The target was a luciferase domain-containing protein from Streptosporangiaceae, and the sequence used may be a single domain of it. Its site combined a loop at the N-terminus with helical surfaces bearing aromatic, aliphatic and charged side chains. The binder was a nanobody of 113 residues, numbered sequentially along its chain rather than by an antibody scheme. All structures and binding outcomes here were computed, and none was measured.

Target sequence: MLSRWRPVRDDSNMAVRAHTSDRSTEGVANVAAQLVRWPDLALKRTRRGLGFRSGGREIVRMPGDHTAELLLTTAVIDRWARVLTDCRRVTPGRDAGWVTMTIEGKADADLFLSLVSVAIKVNQASR

Starting nanobody: QVQLQESGGGLVQPGGSLRLSCAASGTTVSTSVMGWYRQAPGKERELVASIFSTGFTMYAESVEGRFTISRDNVKNTLYLQMNSLKPEDTAMYYCRDLDTDSWGQGTQVTVSS

Modelled complex:
């Protein structure tokens, strides 16, 4: 059976974007600024953008100004498929276990940060 | 081992309210991704609401503005506040820990005049 599911609060939380300032909180820069303060992550700069490592494993990639990638693992993706797919904000990445997210506003940033906290946990459990 | 036990279901008239609870043991609600699912007769089980360890919440479009997921870290309990209930909300409601893929036994919600 097919099931459609969408975030209910997107338009209400996107009213925060009606408050949008010329000092944008959009894009990966804001997310990166928050992630550098997380003790479980180590920043790594590359020619193609910022990355973050957990326990020596790269789990976050930021190849563009509004694109972030995250290593969630195939097990988590399989378990969460309906939630991740129905959000339409998260798509399968090129590499196995990776997902891609476009970050355009606060709701996207908050979701991505939430997913990073999951990724840290699941990648620490896998030795 | 993870155990999840739902409670708070019952019979209610349209427009009424219920609060569902899910008591957890063997897992920590505040550090897991938790969700409420429901299954109506003849339909597949569907996600209703979820809450991440960060506190970020997501809801199915069908419960827009009527349901609120929350948690109590001291009691290790997940909640679903259900307001403005409709006959279409009639279902068995399940708590799920998405990190461990653990399910409760369910609690029945029936909305009927």
């Amino acid at each position: 059976m097919l099931s459609r599911w969408r975030p209910v609060r997107d338009d209400s939380n996107m009213a925060v974007r009606a408050h949008t300032s010329d000092r944008s909180t959009e894009g990966v820069a804001n997310v990166a600024a928050q992630l550098v303060r997380w003790p479980d992550l180590a920043l790594k700069r590359t020619r193609r953008g910022l990355g973050f490592r957990s326990g020596g494993r790269e789990i976050v990639r930021m190849p563009g100004d509004h694109t972030a990638e995250l290593l969630l693992t195939t097990a988590v993706i399989d378990r969460w498929a309906r939630v991740l797919t129905d959000c339409r904000r998260v798509t399968p990445g090129r590499d196995a276990g990776w997902v891609t997210m476009t970050i355009e506003g606060k709701a996207d940033a908050d979701l991505f940060l939430s997913l990073v906290s999951v990724a840290i946990k699941v990648n620490q459990a896998s030795r | 081992q993870v155990q999840l036990q739902e409670s708070g279901g019952g019979l209610v008239q349209p427009g009424g309210s219920l609060r569902l609870s899910c008591a957890a043991s063997g897992t920590t609600v505040s550090t897991s991704v938790m969700g409420w699912y429901r299954q109506a007769p003849g339909k597949e089980r569907e996600l209703v609401a979820s809450i991440f360890s960060t506190g970020f919440t997501m809801y199915a479009e069908s419960v827009e503005g009527r349901f609120t997921i929350s948690r109590d870290n001291v009691k290790n309990t997940l909640y679903l506040q259900m307001n403005s209930l409709k006959p279409e909300d009639t279902a068995m409601y399940y708590c799920r820990d998405l990190d461990t893929d653990s399910w409760g036994q369910g609690t029945q919600v029936t909305v009927s005049s």

Each step made one or more replacements in the parent, meaning the best design up to that point, and was compared with it.

## Step 1: L98F

The binder's Leu98, in CDR3, lay against target Trp80 and made a backbone hydrogen bond to it. The L98F variant was predicted to bind about as strongly as the parent, which was retained. The pose shifted, with Phe98 touching target Trp80 and Val83 and the backbone bond moving to Arg79. This hydrophobic patch apparently accepted an aromatic ring without rewarding the extra bulk.

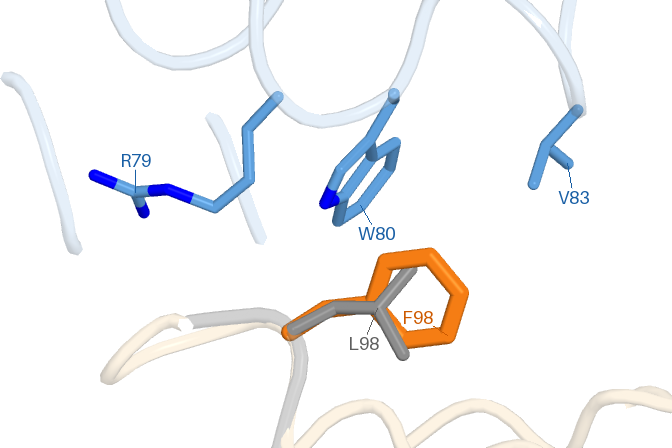
L98F beside target Arg79, Trp80 and Val83, with the old side chain in gray, the new one in orange and target residues in blue. Here and below, any dashes link polar atoms that lie close in one sampled model; the text follows the consensus of the predictions, so the two can differ.

## Step 2: L98I

L98I replaced the same leucine, the neighbor of target Trp80, with its beta-branched isomer. The modelled variant engaged the target about as tightly as the parent did, and was not carried forward. Ile98 rested on target Arg79 and Trp80 but lacked the backbone hydrogen bond, so the added packing and the lost bond may have cancelled out.

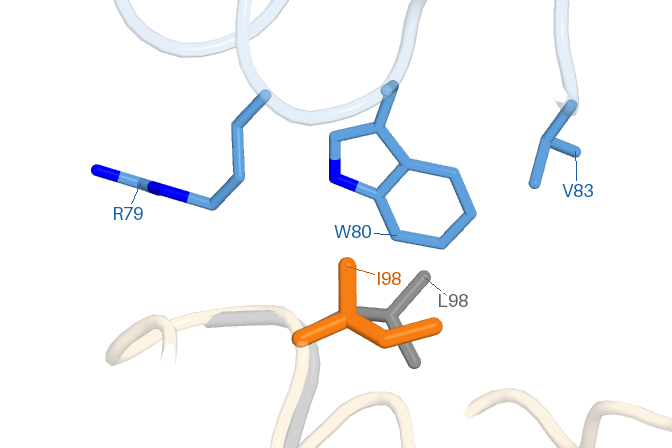
L98I with target Arg79, Trp80 and Val83.

## Step 3: V33A

V33A shortened a CDR1 side chain that sat against target Trp80. In the prediction this was a neutral change, and the parent stayed. Ala33 only grazed target Trp80 and Val118, and the pose shifted. Binder Ser32 gained a hydrogen bond to target Lys121 and binder Asp101 a salt bridge to target Arg79, while binder Arg96 came close to that same positive residue. The new polar contacts perhaps offset the looser packing and the repulsion.

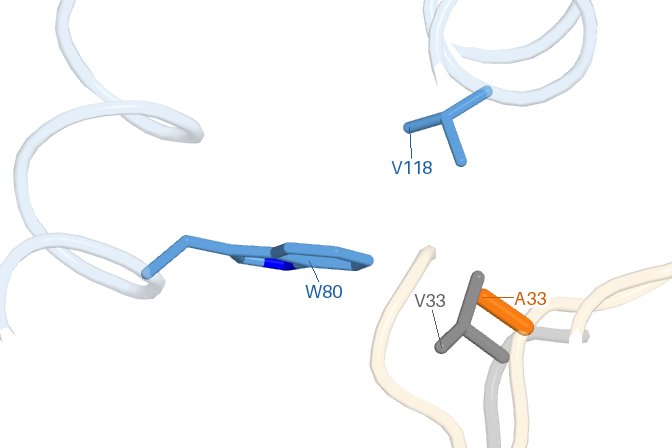
V33A with target Trp80 and Val118.

## Step 4: D99F

D99F put an aromatic ring in place of CDR3's Asp99, which formed a salt bridge with target Lys121 and a backbone hydrogen bond to Arg79. The computed interaction lost strength against the parent, and the replacement was dropped. The variant could not be placed with confidence. Phenylalanine cannot pair with a lysine's charge as a carboxylate does, which probably contributed.

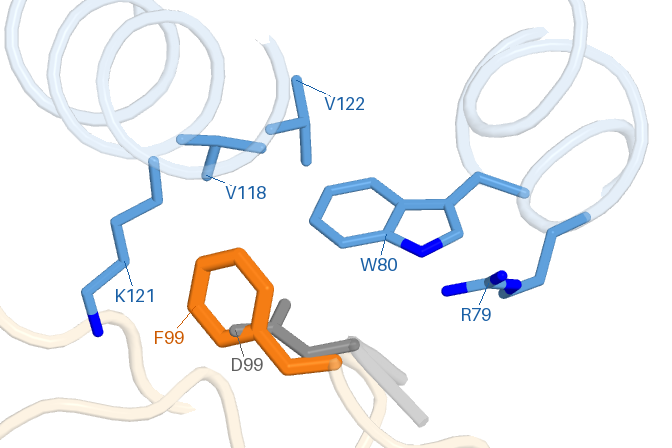
D99F with target Arg79, Trp80, Val118, Lys121 and Val122.

## Step 5: T31E/F52S/D99E

This step combined T31E/F52S/D99E. Binder Thr31 made a backbone hydrogen bond to target Lys121, and Asp99 was that lysine's salt-bridge partner. Phe52, in CDR2, nestled among target Trp80, Leu111, Ser114, Leu115 and Val118.

Predicted affinity declined sharply, with no reliable pose, and the parent was kept. Serine would leave the largely hydrophobic surface under Phe52 poorly covered. That was a plausible cause, though the glutamates could also have been responsible.

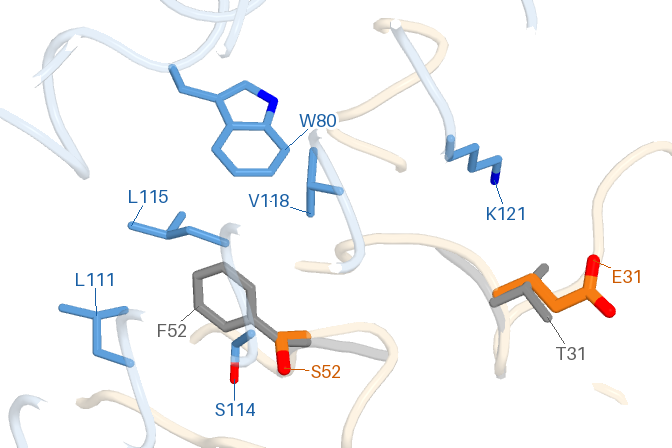
F52S and T31E laid onto the parent's pose, with target Trp80, Leu111, Ser114, Leu115, Val118 and Lys121.

## Step 6: F52E/T57L/R96L

F52E/T57L/R96L changed the phenylalanine beside target Trp80 and Leu115 along with two peripheral binder residues. Thr57 just brushed target Arg9, and Arg96 just brushed target Arg79. Binding was forecast to be greatly reduced, and the variant was set aside without a dependable pose. Burying a carboxylate among nonpolar side chains is costly, so Glu52 was the likeliest cause, but its effect was not separated from that of the leucines.

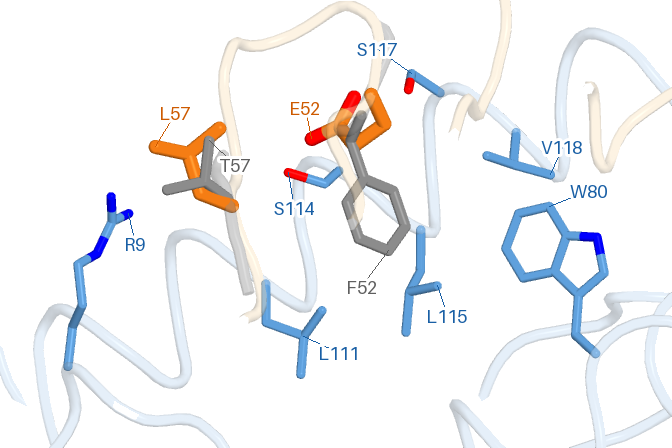
F52E and T57L laid onto the parent's pose, with target residues including Arg9, Trp80, Leu111, Leu115 and Val118.

## Step 7: V33A/S53W/D99E

In V33A/S53W/D99E, the outgoing Val33 touched target Trp80, Ser53 was hydrogen-bonded to target Ser117, and Asp99 paired with target Lys121. The variant was predicted to bind far less strongly than the parent and was discarded. Its placement was uncertain. Because V33A alone had been neutral, suspicion fell on the other replacements: tryptophan may have been too large beside the target helix, or the longer glutamate may have misplaced its charge.

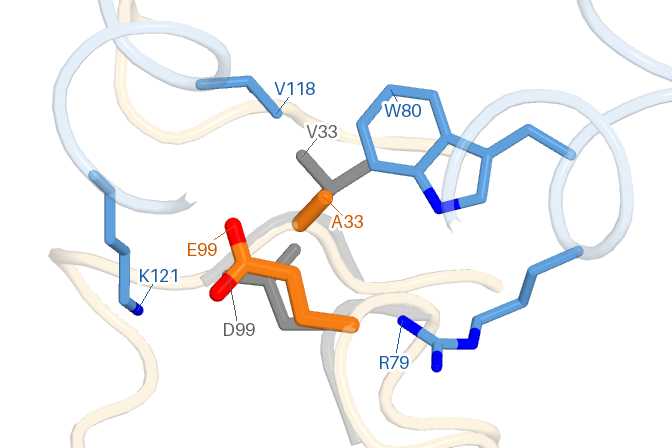
D99E and V33A laid onto the parent's pose, with target Arg79, Trp80, Val118 and Lys121.

## Step 8: L98D

L98D introduced a negative charge where the binder's leucine met the indole of target Trp80. In the model this binder engaged the target much less tightly than the parent did, so leucine remained. No trustworthy pose emerged. Since phenylalanine and isoleucine had both been tolerated, the position seemed to need a nonpolar side chain, even with positive target Arg79 nearby.

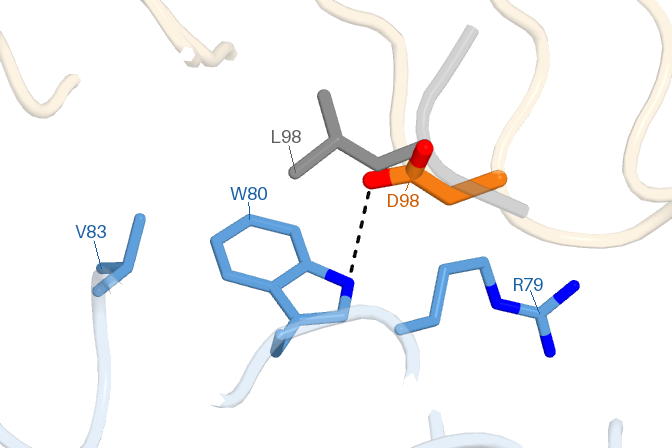
L98D with target Arg79, Trp80 and Val83.

## Step 9: M58F

M58F replaced a CDR2 methionine that leaned on target Cys87. The computed result was a large setback, and the parent was unchanged. With no well-defined pose, there were no new contacts to inspect. A flexible, unbranched methionine may have fitted a space that a rigid ring could not.

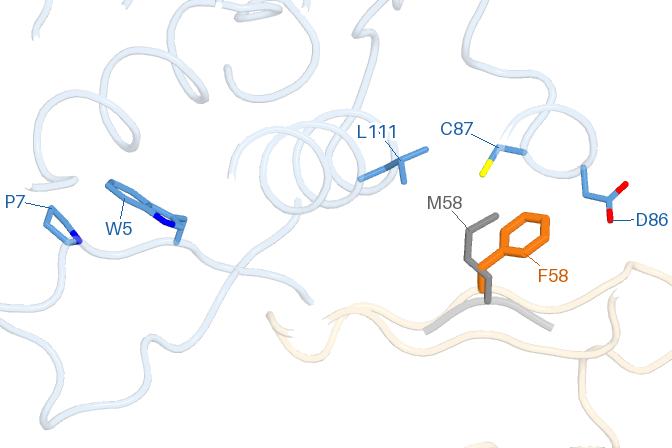
M58F with target Trp5, Pro7, Asp86, Cys87 and Leu111.

## Step 10: M58I/Y59F/L98Y

M58I/Y59F/L98Y altered the binder residues that touched target Cys87, Val8 and Trp80, respectively. The predicted interaction was weaker than the parent's, and none of the replacements was kept. The pose was again unresolved. Branching at position 58 would fit the idea that methionine's flexibility mattered, but removing a hydroxyl at 59 or introducing one at 98 could also have counted.

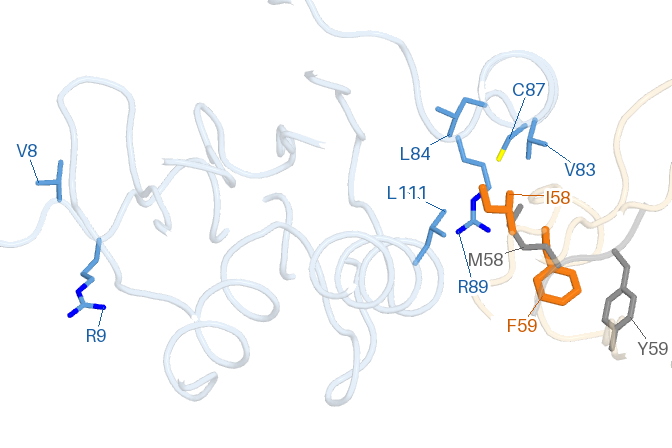
M58I and Y59F with target residues including Val8, Val83, Leu84, Cys87 and Leu111.

## Step 11: T31S/V33A/S53A

T31S/V33A/S53A made each of three side chains smaller. Binder Thr31 bonded through its backbone to target Lys121, Val33 lay on target Trp80, and Ser53 made a hydrogen bond to target Ser117. Predicted affinity improved, and this variant became the parent.

Ser31 kept the backbone bond and Ala33 sat against Trp80, while Ala53 was left only skimming Ser117. Binder Met58 lost contact with target Cys87. As in step 3, binder Ser32 bonded to Lys121, Asp101 formed a salt bridge with Arg79, and Arg96 approached Arg79. Those contacts had not been enough with V33A alone, so they did not explain the gain by themselves. The smaller side chains together may have let the loops settle better, but no single replacement could be credited.

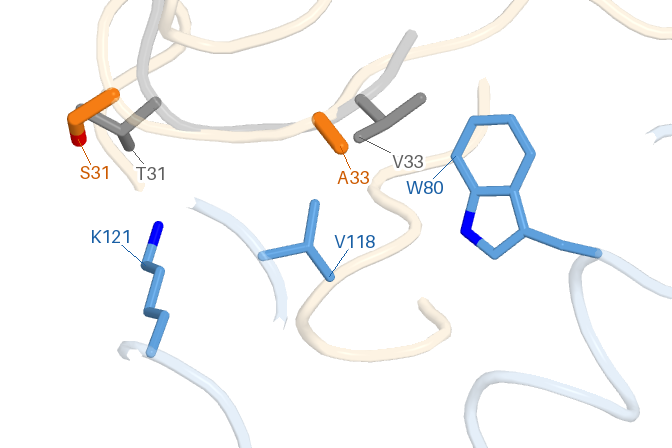
V33A and T31S with target Trp80, Val118 and Lys121.

## Step 12: A53G/F56L/D101R

A53G/F56L/D101R was made on the new parent. Binder Ala53 hardly reached target Ser117, Phe56 covered target Pro7, Asp110 and Leu111, and Asp101 was salt-bridged to target Arg79. Binding was expected to be severely reduced, and the variant, which had no credible pose, was dropped. Arg101 would turn an attraction to Arg79 into a repulsion. Leucine would also cover less surface than phenylalanine, and glycine could loosen CDR2, so the cause remained open.

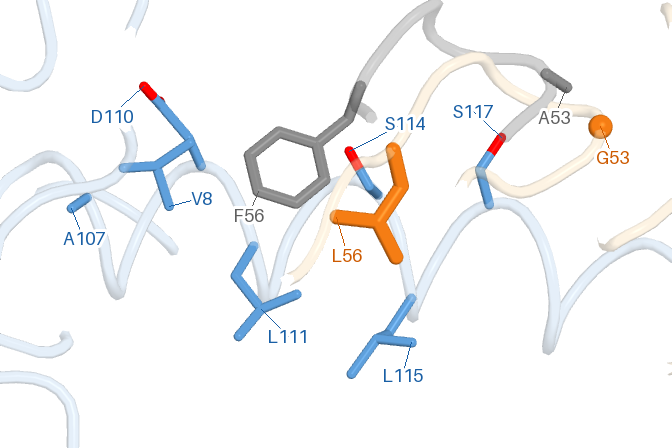
F56L and A53G with target residues including Val8, Asp110, Leu111, Ser114 and Ser117.

## Step 13: S32W

S32W placed the largest side chain at the CDR1 serine that was hydrogen-bonded to target Lys121. The variant was computed to bind much less strongly than the parent, so Ser32 stayed. Its position on the target was unclear. Tryptophan removed the bonding hydroxyl and probably crowded the closely fitted loop.

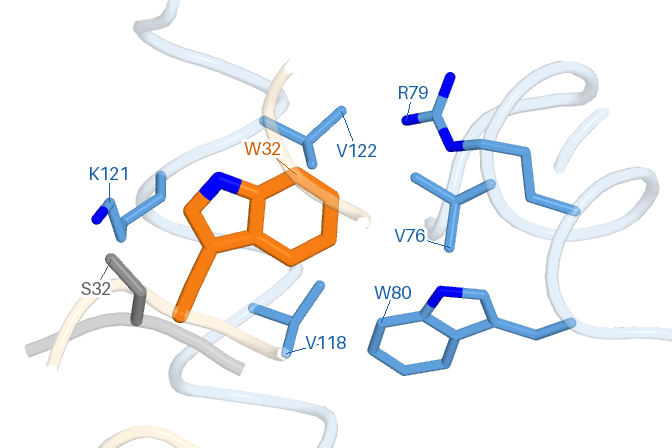
S32W with target Val76, Arg79, Trp80, Val118, Lys121 and Val122.

## Step 14: L98I

L98I was tried again, now alongside T31S/V33A/S53A. In this parent, Leu98 touched target Trp80 and directed its backbone hydrogen bond to Arg79. The binder bearing L98I was predicted to engage the target far more tightly than the parent did, and took its place.

Ile98 preserved the backbone bond and packed against both Arg79 and Trp80, although binder Asp101 lost its salt bridge to Arg79. In step 2, the same isoleucine had made those packing contacts without a backbone bond. Having both together may explain the difference, and a replacement that was neutral in one background was thus valuable in another.

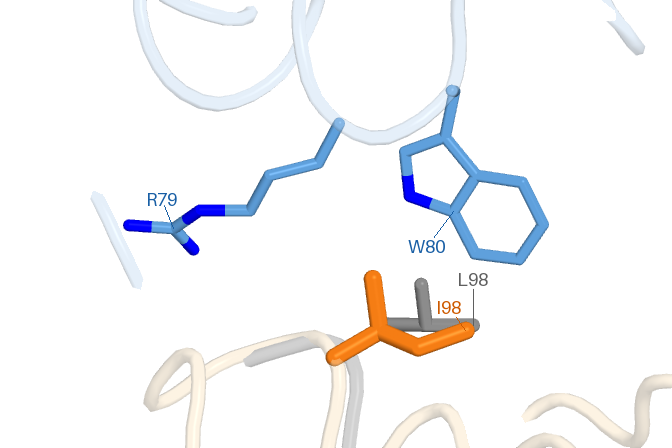
L98I with target Arg79 and Trp80.

## Step 15: S32G/F52L/D99E

S32G/F52L/D99E started from the parent carrying Ile98. Binder Ser32 and Asp99 both held target Lys121, by a hydrogen bond and a salt bridge respectively, and Phe52 lay among target Trp80, Ser114, Leu115 and Val118. The variant was predicted to be a major setback and was not adopted. No pose could be assigned reliably. Mild as each replacement looked, together they removed a hydroxyl, shrank a hydrophobic anchor and moved a charge, any of which might have mattered.

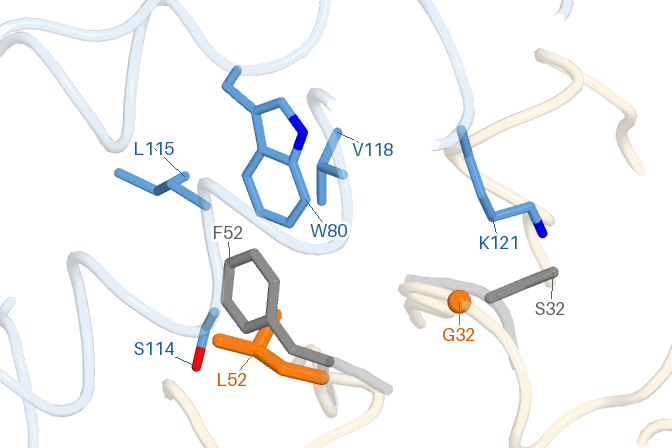
F52L and S32G laid onto the parent's pose, with target Trp80, Ser114, Leu115, Val118 and Lys121.

## Step 16: A33L

A33L enlarged the binder alanine that rested on target Trp80. The modelled interaction lost a great deal of strength against the parent, and alanine was kept. The variant had no convincing pose. Valine and alanine had both fitted here, which suggested that leucine reached too far for the space beside the indole.

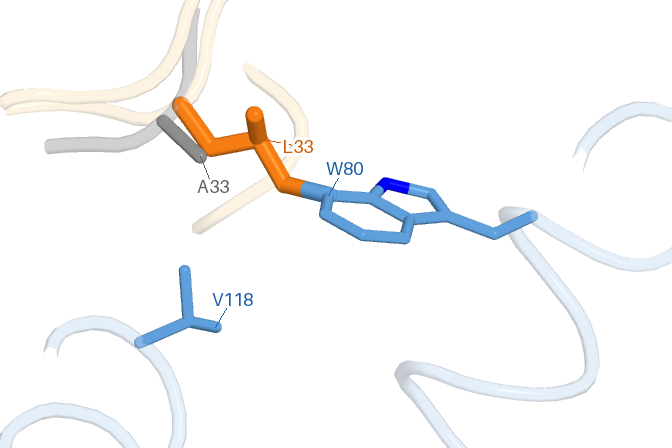
A33L with target Trp80 and Val118.

## Step 17: Y59Q

Y59Q replaced a CDR2 tyrosine that made only glancing contact with target Arg4 and Arg6. Predicted affinity held about steady, and the parent stood. Gln59 lightly touched target Arg4, Trp5, Arg6 and Val8. Elsewhere, binder Glu44 gained a salt bridge to target Arg82, binder Thr57 a backbone-to-backbone hydrogen bond with target Val8, and binder Ala60 a contact with target Trp5. These additions brought no clear benefit, perhaps because they lay at the edge of the interface.

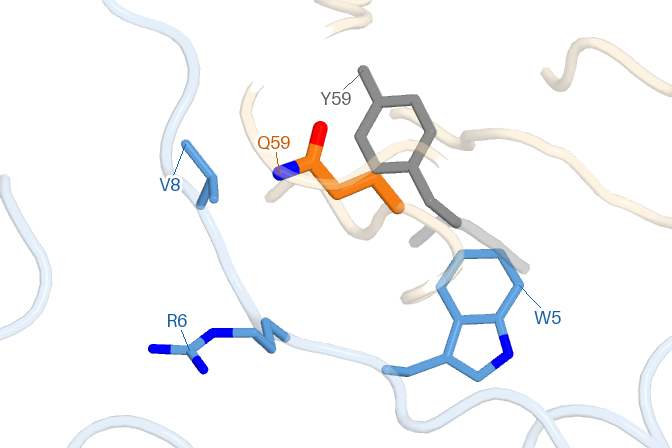
Y59Q with target Trp5, Arg6 and Val8.

## The resulting design

The best design was that of step 14, carrying T31S/V33A/S53A/L98I. It was predicted to bind far more strongly than the starting nanobody, with a confidently modelled interface.

Final nanobody: QVQLQESGGGLVQPGGSLRLSCAASGTTVSSSAMGWYRQAPGKERELVASIFATGFTMYAESVEGRFTISRDNVKNTLYLQMNSLKPEDTAMYYCRDIDTDSWGQGTQVTVSS

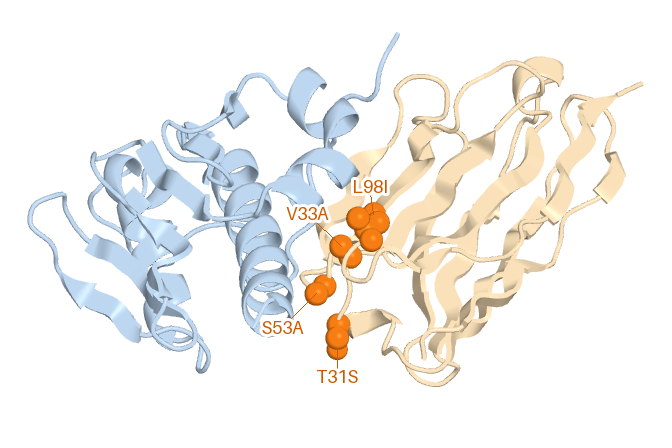
The whole final complex, with the target in pale blue, the binder in pale orange and the side chains that differ from the start as orange spheres.

## What the predictions favored

The predictions favored a close nonpolar fit around target Trp80, supplied by binder Ala33, Phe52 and Ile98 with help from Ser50. Position 33 suited a small side chain. Position 98 suited a hydrophobic one, with isoleucine preferred once Ser31, Ala33 and Ala53 were present. Phe52 also covered target Ser114, Leu115 and Val118. Every variant lacking it fared much worse, though each carried other replacements too.

Around this center, the favored design met target Lys121 with the backbone of Ser31, a small polar Ser32 and an acidic Asp99, and bonded to target Arg79 through the CDR3 backbone. Binder Thr54 bonded to target Ser114, Phe56 covered Asp110 and Leu111, and a flexible Met58 reached Trp5 and Val83. Binder Glu64 paired with Arg6 in the target's N-terminal loop, where position 59 accepted either tyrosine or glutamine. The hydrogen bond from position 53 and the salt bridge from Asp101 were dispensable.

The clearest things to avoid were bulk at binder positions 32 and 33, a negative charge at 98, and phenylalanine at 58 or 99. Glutamate at 99, tryptophan at 53 and arginine at 101 appeared only in disfavored combinations, so the case against them was less certain.